# An antibody Fv against a helical face of thioredoxin

The surface covered by this Fv, on thioredoxin from *Peptoclostridium acidaminophilum*, consisted of a short, arginine-bearing helical stretch, the loop following it, and the edge of the neighbouring active-site loop.

Target sequence: MSALLVEIDKDQFQAEVLEAEGYVLVDYFSDGCVPCKALMPDVEELAAKYEGKVAFRKFNTSSARRLAISQKILGLPTITLYKGGQKVEEVTKDDATRENIDAMIAKHVG

Starting Fv: VH: EVTLKESGPALVKPTQTLTLTCTFSGFSLTSDDMNVGWIRQPPGKALEWLANILWNDEKEYNPSLKNRLTISKDTSKNQVVLTMTNMDPVDTATYYCARLLYQLFGVWGQGTMVTVSS VL: DIQMTQSPSSLSASVGDRVTITCLASEDIRSLLAWYQQKPGKAPKLLIYAADILASGVPSRFSGSGSGTDYTLTISSLQPEDFATYYCQQVASDALTFGGGTKVEIK

In silico complex, binder last:
């Protein structure tokens, strides 16, 4: 029925990320970002691993450029972990690997 | 690495149309969404944004100049073209193209000086 | 259009000085502000975005601060390579606008 890595747009971002009380991971990408696409299957597998502990979202920065700036996202891919609407940690560009993302999540959720 | 270079005439007469070309490289190797903007700077004066063209062909124009500006791209040549009609001596400036990351200009061409005079 | 007013228009300073440049927006721009450095004869270079985030490769002596309509660029200890003109830019509206620039000159 639904993928565990759910795409959200700028109208959903406030409610799905900033107003969420628990952990939310946002996978920031763009249509032209080859490394973002290559990373996506790993993020989908991590979404399954952390189901029930972390909500996984993906967000296309090309369609919401001011929101990307306001969230301090310039480099892609960027994977950001939020808790209670606040950034707790992120990995960017070459540091955005399955291994580093997994370690980042495990550090915070246990 | 993305690089950009402006080309066009150095001298334009009043009332003529200016056509500037931005040629970029590095697109096919490491490209994110390739968005390009144009900015000008009259000698000794501040920067002024002119127009943007986005990867998906959406176009954005400075509202004070939109009647005079047209931006387009030719993906087969890795080029973005800016046309500005009815040139006037006050349009004398260095014209830059730059890679637009979101609404930020992160990588700039070297600029091309355009003088508008009789 | 959102007007950006920079002050001062120019300043003279010595190496090692702390330098502060201000940028006022005509309306709330929600920290959607960038700073650029331009050396004579060169294209501008992005220094800071989102009011306070340093772009890649920018030395830590540069910092940005502010919110709402009032924004500041600070150079904590001016170096010889920092003599340049600095521009702010709001990206809060579709009509992108720059400040008038602040020229930082050697004293």
């Amino acid at each position: 029925m639904s993928a565990l890595l759910v795409e959200i747009d700028k109208d959903q971002f406030q409610a799905e990320v900033l107003e969420a009380e628990g952990y939310v991971l946002v996978d920031y990408f763009s249509d032209g970002c080859v490394p973002c696409k290559a990373l996506m299957p790993d993020v989908e597998e991590l979404a399954a691993k952390y189901e029930g502990k972390v909500a996984f979202r993906k967000f296309n920065t090309s369609s919401a450029r001011r929101l990307a700036i306001s969230q301090k996202i310039l480099g892609l891919p960027t994977i950001t972990l939020y808790k209670g609407g606040q950034k707790v940690e992120e990995v960017t560009k070459d540091d955005a690997t399955r291994e580093n993302i997994d370690a980042m999540i495990a550090k915070h959720v246990g | 690495e993305v690089t950009l270079k402006e080309s066009g005439p150095a001298l334009v007469k009043p009332t003529q149309t200016l056509t500037l070309t931005c040629t970029f490289s590095g697109f096919s190797l490491t490209s994110d969404d390739m968005n390009v903007g144009w900015i000008r700077q009259p000698p000794g004066k501040a920067l002024e944004w002119l127009a943007n063209i986005l990867w998906n062909d959406e176009k954005e124009y400075n509202p004070s100049l939109k009647n005079r500006l047209t931006i387009s791209k030719d993906t087969s040549k890795n080029q973005v073209v800016l046309t500005m009609t009815n040139m006037d001596p006050v349009d004398t400036a260095t014209y830059y193209c730059a890679r637009l990351l979101y609404q930020l200009f992160g990588v700039w061409g070297q600029g091309t000086m355009v003088t508008v005079s009789s | 259009d959102i007007q950006m007013t920079q002050s001062p228009s120019s300043l003279s300073a010595s190496v090692g000085d702390r330098v502060t440049i201000t940028c006022l927006a005509s309306e709330d721009i929600r920290s959607l502000l960038a700073w650029y450095q331009q050396k004579p004869g060169k294209a501008p270079k992005l220094l800071i975005y989102a009011a306070d985030i340093l772009a890649s490769g920018v030395p830590s002596r540069f910092s940005g601060s502010g919110s709402g309509t009032d924004y500041t660029l600070t150079i904590s200890s001016l170096q010889p390579e920092d003599f340049a003109t600095y521009y702010c830019q709001q990206v809060a509206s579709d009509a992108l606008t720059f400040g008038g620039g602040t020229k930082v000159e050697i004293k």

All structures and outcomes were computed rather than measured, with each substitution's effect inferred from a predicted complex. Binder residues carry H: or L: for the heavy or light chain, and target residues have no prefix. Numbering runs sequentially along each chain and follows no antibody scheme.

In the starting model, H:Tyr102 of CDR-H3 lay across Thr61, Arg65, Ala68, Ile69 and Leu74. Salt bridges joined H:Glu60 to Arg65, L:Asp94 to Arg66 and L:Asp52 to Lys72, and the CDR-L3 backbone hydrogen-bonded to Arg66. Each mutant was built on, and compared with, the best design so far, the incumbent.

## The heavy-chain loops and the target helix

With H:Q103Y in CDR-H3, binding was expected to stay level with the starting design. The glutamine had rested against Arg65 and hydrogen-bonded to Arg66; the tyrosine hydrogen-bonded to both and reached Ile69. Contacts appeared at Gly32 and Cys33, but H:Tyr102 lost its hydrogen bond to Thr61 and the light chain lost some packing at Ser70 and Lys72. Gains and losses may have cancelled, and the incumbent stayed.

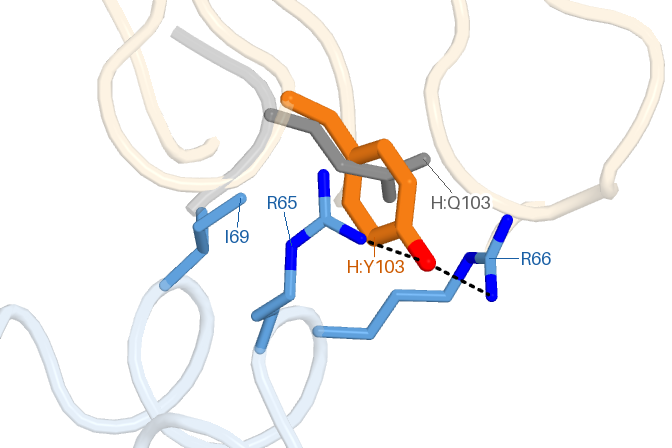
H:Q103Y beside Arg65, Arg66 and Ile69, with the old side chain in gray, the new one in orange and target residues in blue. These views use one predicted model apiece and draw its polar contacts as dashes; some don't hold up in repeat predictions, and the text doesn't count them.

The H:S31M mutant was predicted to leave the Fv just as able to bind. This CDR-H1 serine had only grazed Gly32, and the longer methionine found no lasting partner, suggesting that the position contributed little. It was not kept.

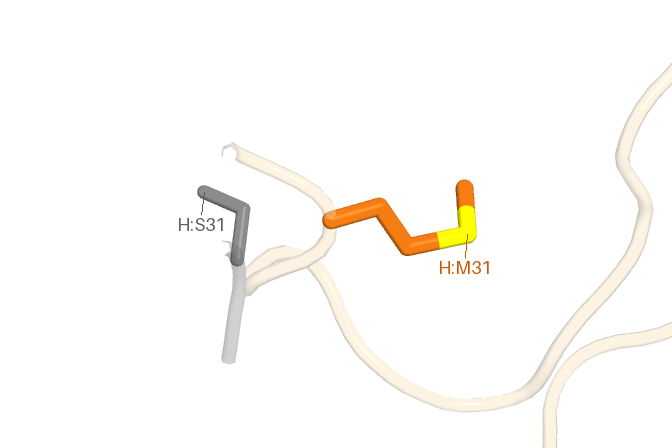
H:S31M, with no target residue near enough to be drawn.

For modelled binding, H:Q103D was harmful. Aspartate formed a salt bridge with Arg65 but gave up the glutamine's hydrogen bond to Arg66. Its neighbours suffered too: H:Tyr102 lost its hydrogen bonds to Thr61 and Arg65, and H:Leu104 left Ile69. The charge pair and new contacts from H:Asp32 apparently could not repay a less well seated CDR-H3 in this background, and the mutant was dropped.

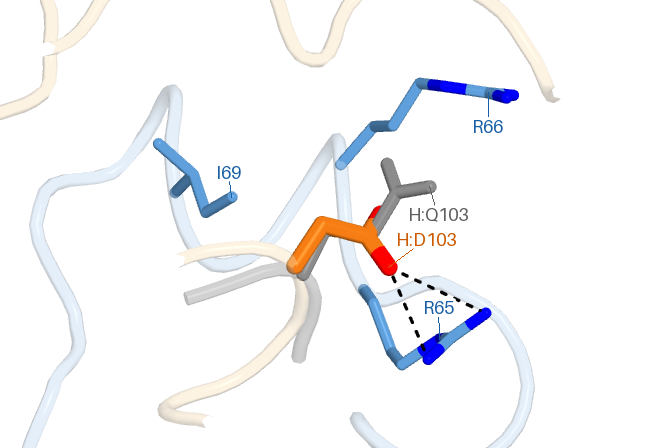
H:Q103D with Arg65, Arg66 and Ile69.

## Around Arg65, Arg66 and Leu74

What H:L54F/L:A55M did, in the prediction, was boost binding, and it became the incumbent. In CDR-H2, phenylalanine lay against Arg65 as leucine had, offering the flat aromatic face that often suits arginine. In CDR-L2, methionine reached the hydrophobic Leu74, whereas alanine had made no stable contact. Arg65 also switched its salt bridge from H:Glu60 to H:Glu58 and lost its backbone-mediated hydrogen bond with H:Tyr102. Either substitution, or both, could have produced the gain.

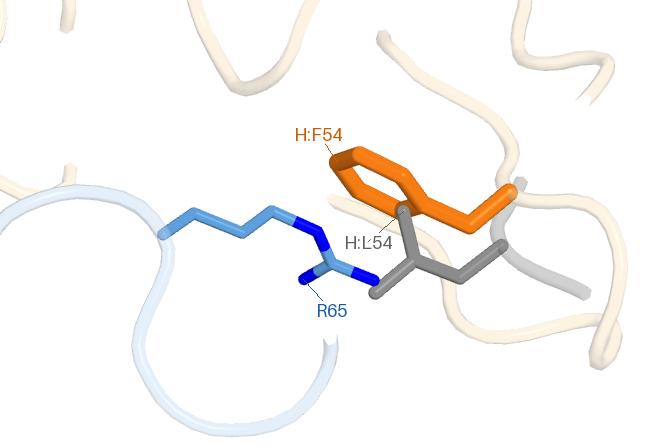
H:L54F next to Arg65.

On this background, H:Q103Y was computed to be slightly favorable for binding and was carried forward. The glutamine now touched only Arg65, while the tyrosine spanned Arg65 and Arg66 without costing contacts elsewhere. That may be why a substitution that had made no difference earlier helped a little here.

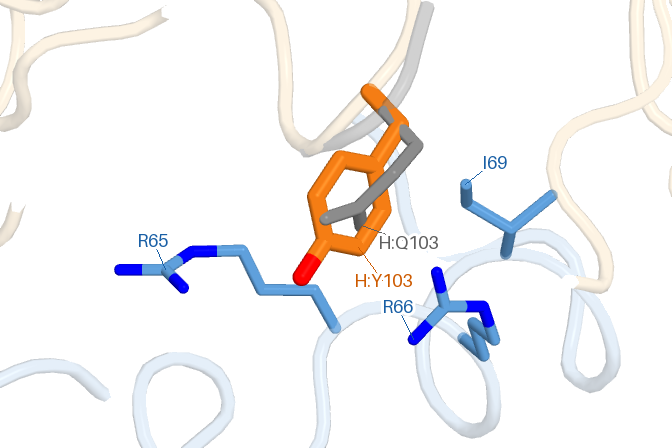
H:Q103Y alongside Arg65, Arg66 and Ile69.

Once L:A92E was introduced into CDR-L3, binding was expected to match the incumbent's. Both residues hydrogen-bonded to Arg66 through the backbone, and the added carboxylate made no salt bridge with it. New heavy-chain contacts at Cys33 and Ile73 brought no evident benefit, so the alanine stayed.

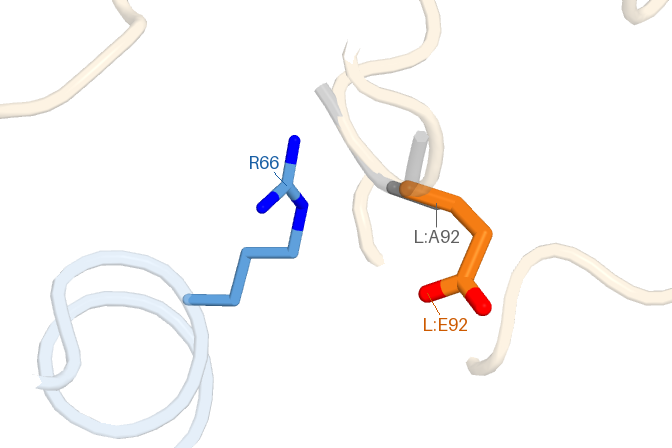
L:A92E beside Arg66.

## The flanking target loops and the arginine pair

The H:W55Y/L:I53S mutant was predicted to leave the Fv better able to bind, and it took over as incumbent. The tryptophan had leaned on Asp31 and Gly32; tyrosine hydrogen-bonded to Asp31 and also touched Ser62. On the light chain, serine preserved the isoleucine's contact with Lys72 and added a hydrogen bond, while H:Tyr102 gained packing against Ile73. Hydroxyl groups plausibly suited these polar edges, though neither substitution was tested alone.

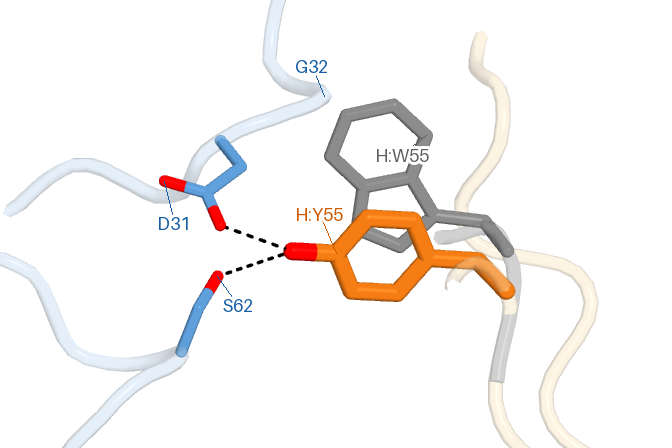
H:W55Y with Asp31, Gly32 and Ser62.

For predicted binding, L:A92Y was inconsequential and was not retained. The backbone hydrogen bond to Arg66 persisted, and the ring added no contact. Alanine, glutamate and tyrosine had thus behaved alike, as one would expect of a position that works through its main chain.

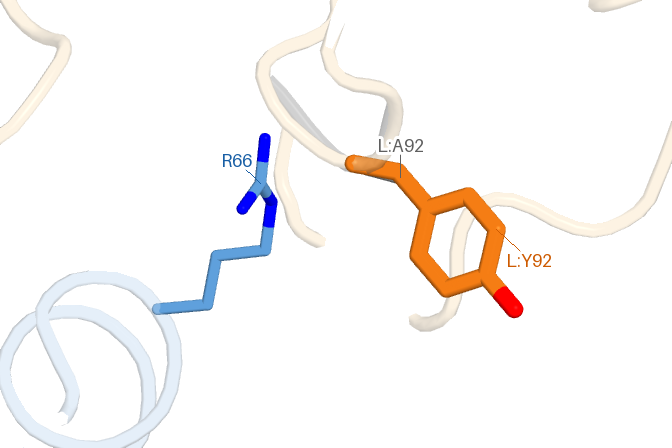
L:A92Y beside Arg66.

What H:Y55W/H:Y103D did, basically, was leave modelled binding as it was, so both tyrosines stayed. Tryptophan still touched Asp31 but lost the hydrogen bond and the Ser62 contact; aspartate traded packing against Arg66 for a salt bridge with Arg65. Meanwhile H:Glu60 replaced H:Glu58 at Arg65, and CDR-H1 gained contacts with Gly32 and Pro35, which may have compensated. Unlike the earlier aspartate mutant, this one preserved the contacts of H:Tyr102 and H:Leu104.

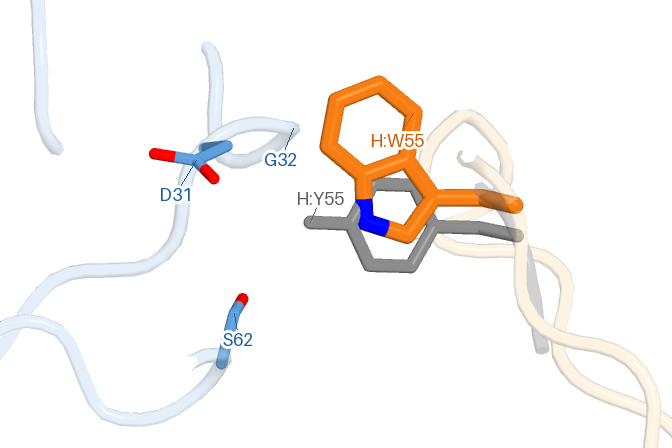
H:Y55W with Asp31, Gly32 and Ser62.

## CDR-H3 and the patch around Ile69

H:Y102Q was computed to be neutral for binding and was not adopted. Glutamine lost the tyrosine's packing against Thr61 and Ile73, but still reached Arg65, Ala68, Ile69 and Leu74 and kept the hydrogen bond to the Ile73 backbone. H:Leu104 slipped off Ile69, while CDR-H1 picked up Leu76 and the target's Asp94. An aromatic ring seemed dispensable if another long, polar side chain did much of its work.

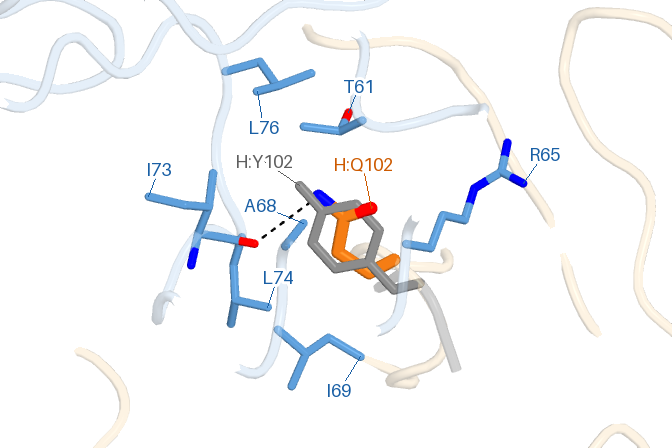
H:Y102Q among Thr61, Arg65, Ala68, Ile69, Ile73, Leu74 and Leu76.

With H:F54Y/H:Y102V, binding was expected to decrease relative to the incumbent, and the pair was discarded. H:Tyr54 met Arg65 as phenylalanine had. The short, branched valine held Arg65, Ile69 and Leu74 but lost Thr61, Ala68 and Ile73, including the backbone hydrogen bond, and H:Leu104 again left Ile69. The contacts made valine the likelier culprit, although a cost from the new hydroxyl on H:Tyr54 could not be excluded.

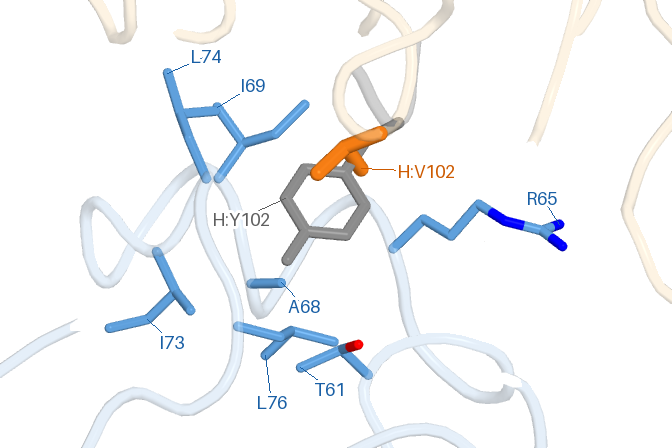
H:Y102V among Thr61, Arg65, Ala68, Ile69, Ile73, Leu74 and Leu76.

## Across the heavy-chain face

The H:E58W mutant was predicted to leave the Fv no more or less able to bind, and the glutamate stayed. Tryptophan abolished the salt bridge to Arg65 and found no stable contact of its own, while H:Thr30 gained Leu76 and Pro77. Either that bridge was worth little, as exposed ones often are, or the new contacts offset its loss.

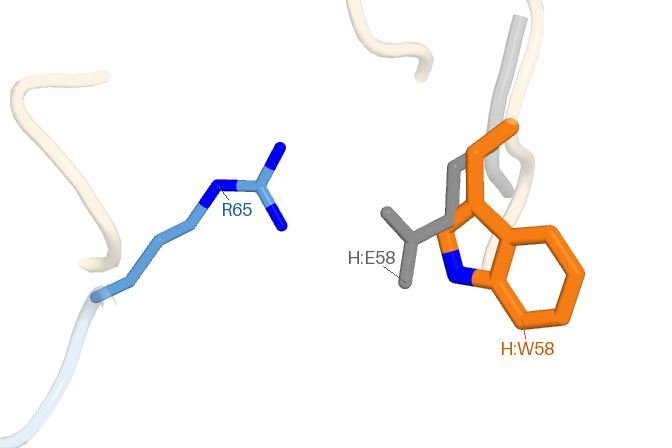
H:E58W near Arg65.

For computed binding, H:M34G was slightly beneficial, and it entered the incumbent. Neither methionine nor glycine engaged the target consistently. Nearby, H:Asp32 gained a main-chain hydrogen bond with Gly32 and contact with Cys33, while H:Tyr55 lost packing against Asp31 and H:Tyr102 against Leu74. Glycine may have let CDR-H1 settle differently, but the contacts did not clearly explain the gain.

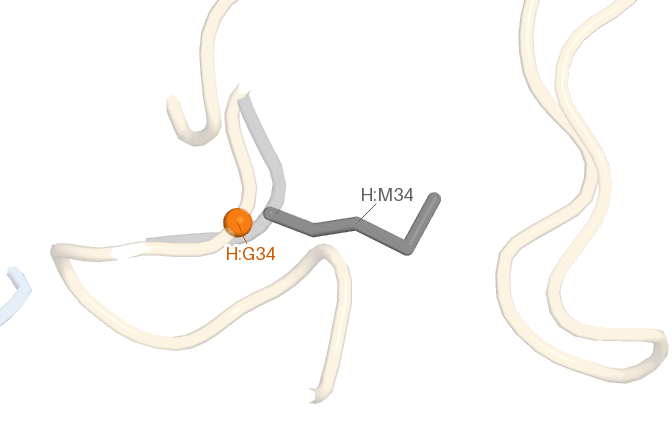
H:M34G, with no target residue close enough to appear.

H:Y102S was slightly unfavorable for predicted binding, so the tyrosine remained. Serine touched only Ile69, giving up Thr61, Arg65, Ala68 and Ile73, along with the hydrogen bond to the Ile73 backbone. It was presumably too short to span the patch, although the penalty was small for so much lost contact.

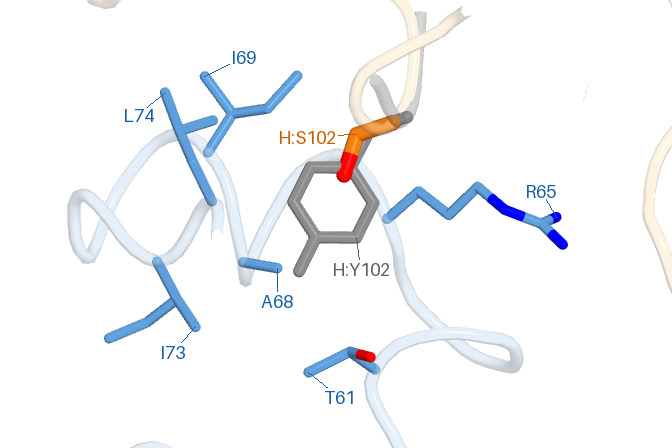
H:Y102S with Thr61, Arg65, Ala68, Ile69, Ile73 and Leu74.

## The whole interface

The best design combined H:M34G/H:L54F/H:W55Y/H:Q103Y with L:I53S/L:A55M. It was predicted to bind far better than the start, and its interface was modelled with confidence.

Final Fv: VH: EVTLKESGPALVKPTQTLTLTCTFSGFSLTSDDGNVGWIRQPPGKALEWLANIFYNDEKEYNPSLKNRLTISKDTSKNQVVLTMTNMDPVDTATYYCARLLYYLFGVWGQGTMVTVSS VL: DIQMTQSPSSLSASVGDRVTITCLASEDIRSLLAWYQQKPGKAPKLLIYAADSLMSGVPSRFSGSGSGTDYTLTISSLQPEDFATYYCQQVASDALTFGGGTKVEIK

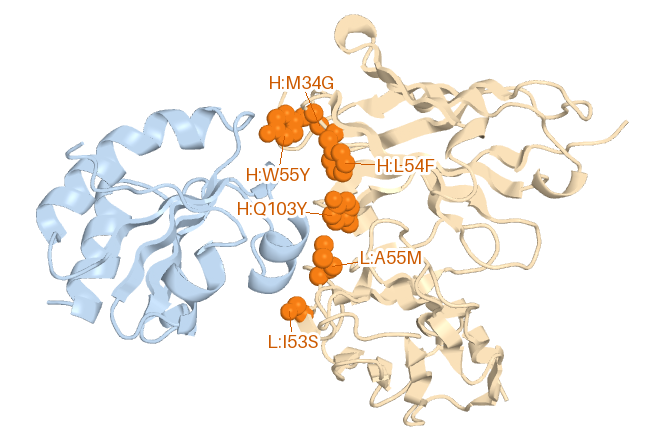
The final complex, with thioredoxin in pale blue, the Fv in pale orange and side chains that differ from the start as orange spheres.

The predictions favored a binder that surrounded the helix's arginines with aromatic side chains as well as acids. H:Phe54 and H:Tyr103 lay against Arg65 alongside the replaceable H:Glu58, while H:Tyr103, L:Asp94 and the CDR-L3 backbone held Arg66. Nonpolar contact came from H:Leu104 and L:Leu32 at Ile69, and from H:Leu101 and L:Tyr49 at Leu74. H:102 did best with a side chain long enough to cross the helix and hydrogen-bond to the Ile73 backbone, either tyrosine or glutamine.

At the edges, the favored design placed hydroxyls at H:55, by Gly32 and Ser62, and at L:53, which joined L:Asp52 at Lys72. These were supported only as a pair, as were H:Phe54 and L:Met55, whose Leu74 contact was absent from the final model. Glycine at H:34 helped slightly, probably indirectly.

The predictions argued against short side chains at H:102, and against gaining a salt bridge at H:103 at the expense of neighbouring CDR-H3 contacts. Larger side chains at H:31, H:58 and L:92, which found no new partner on the target, brought no predicted benefit.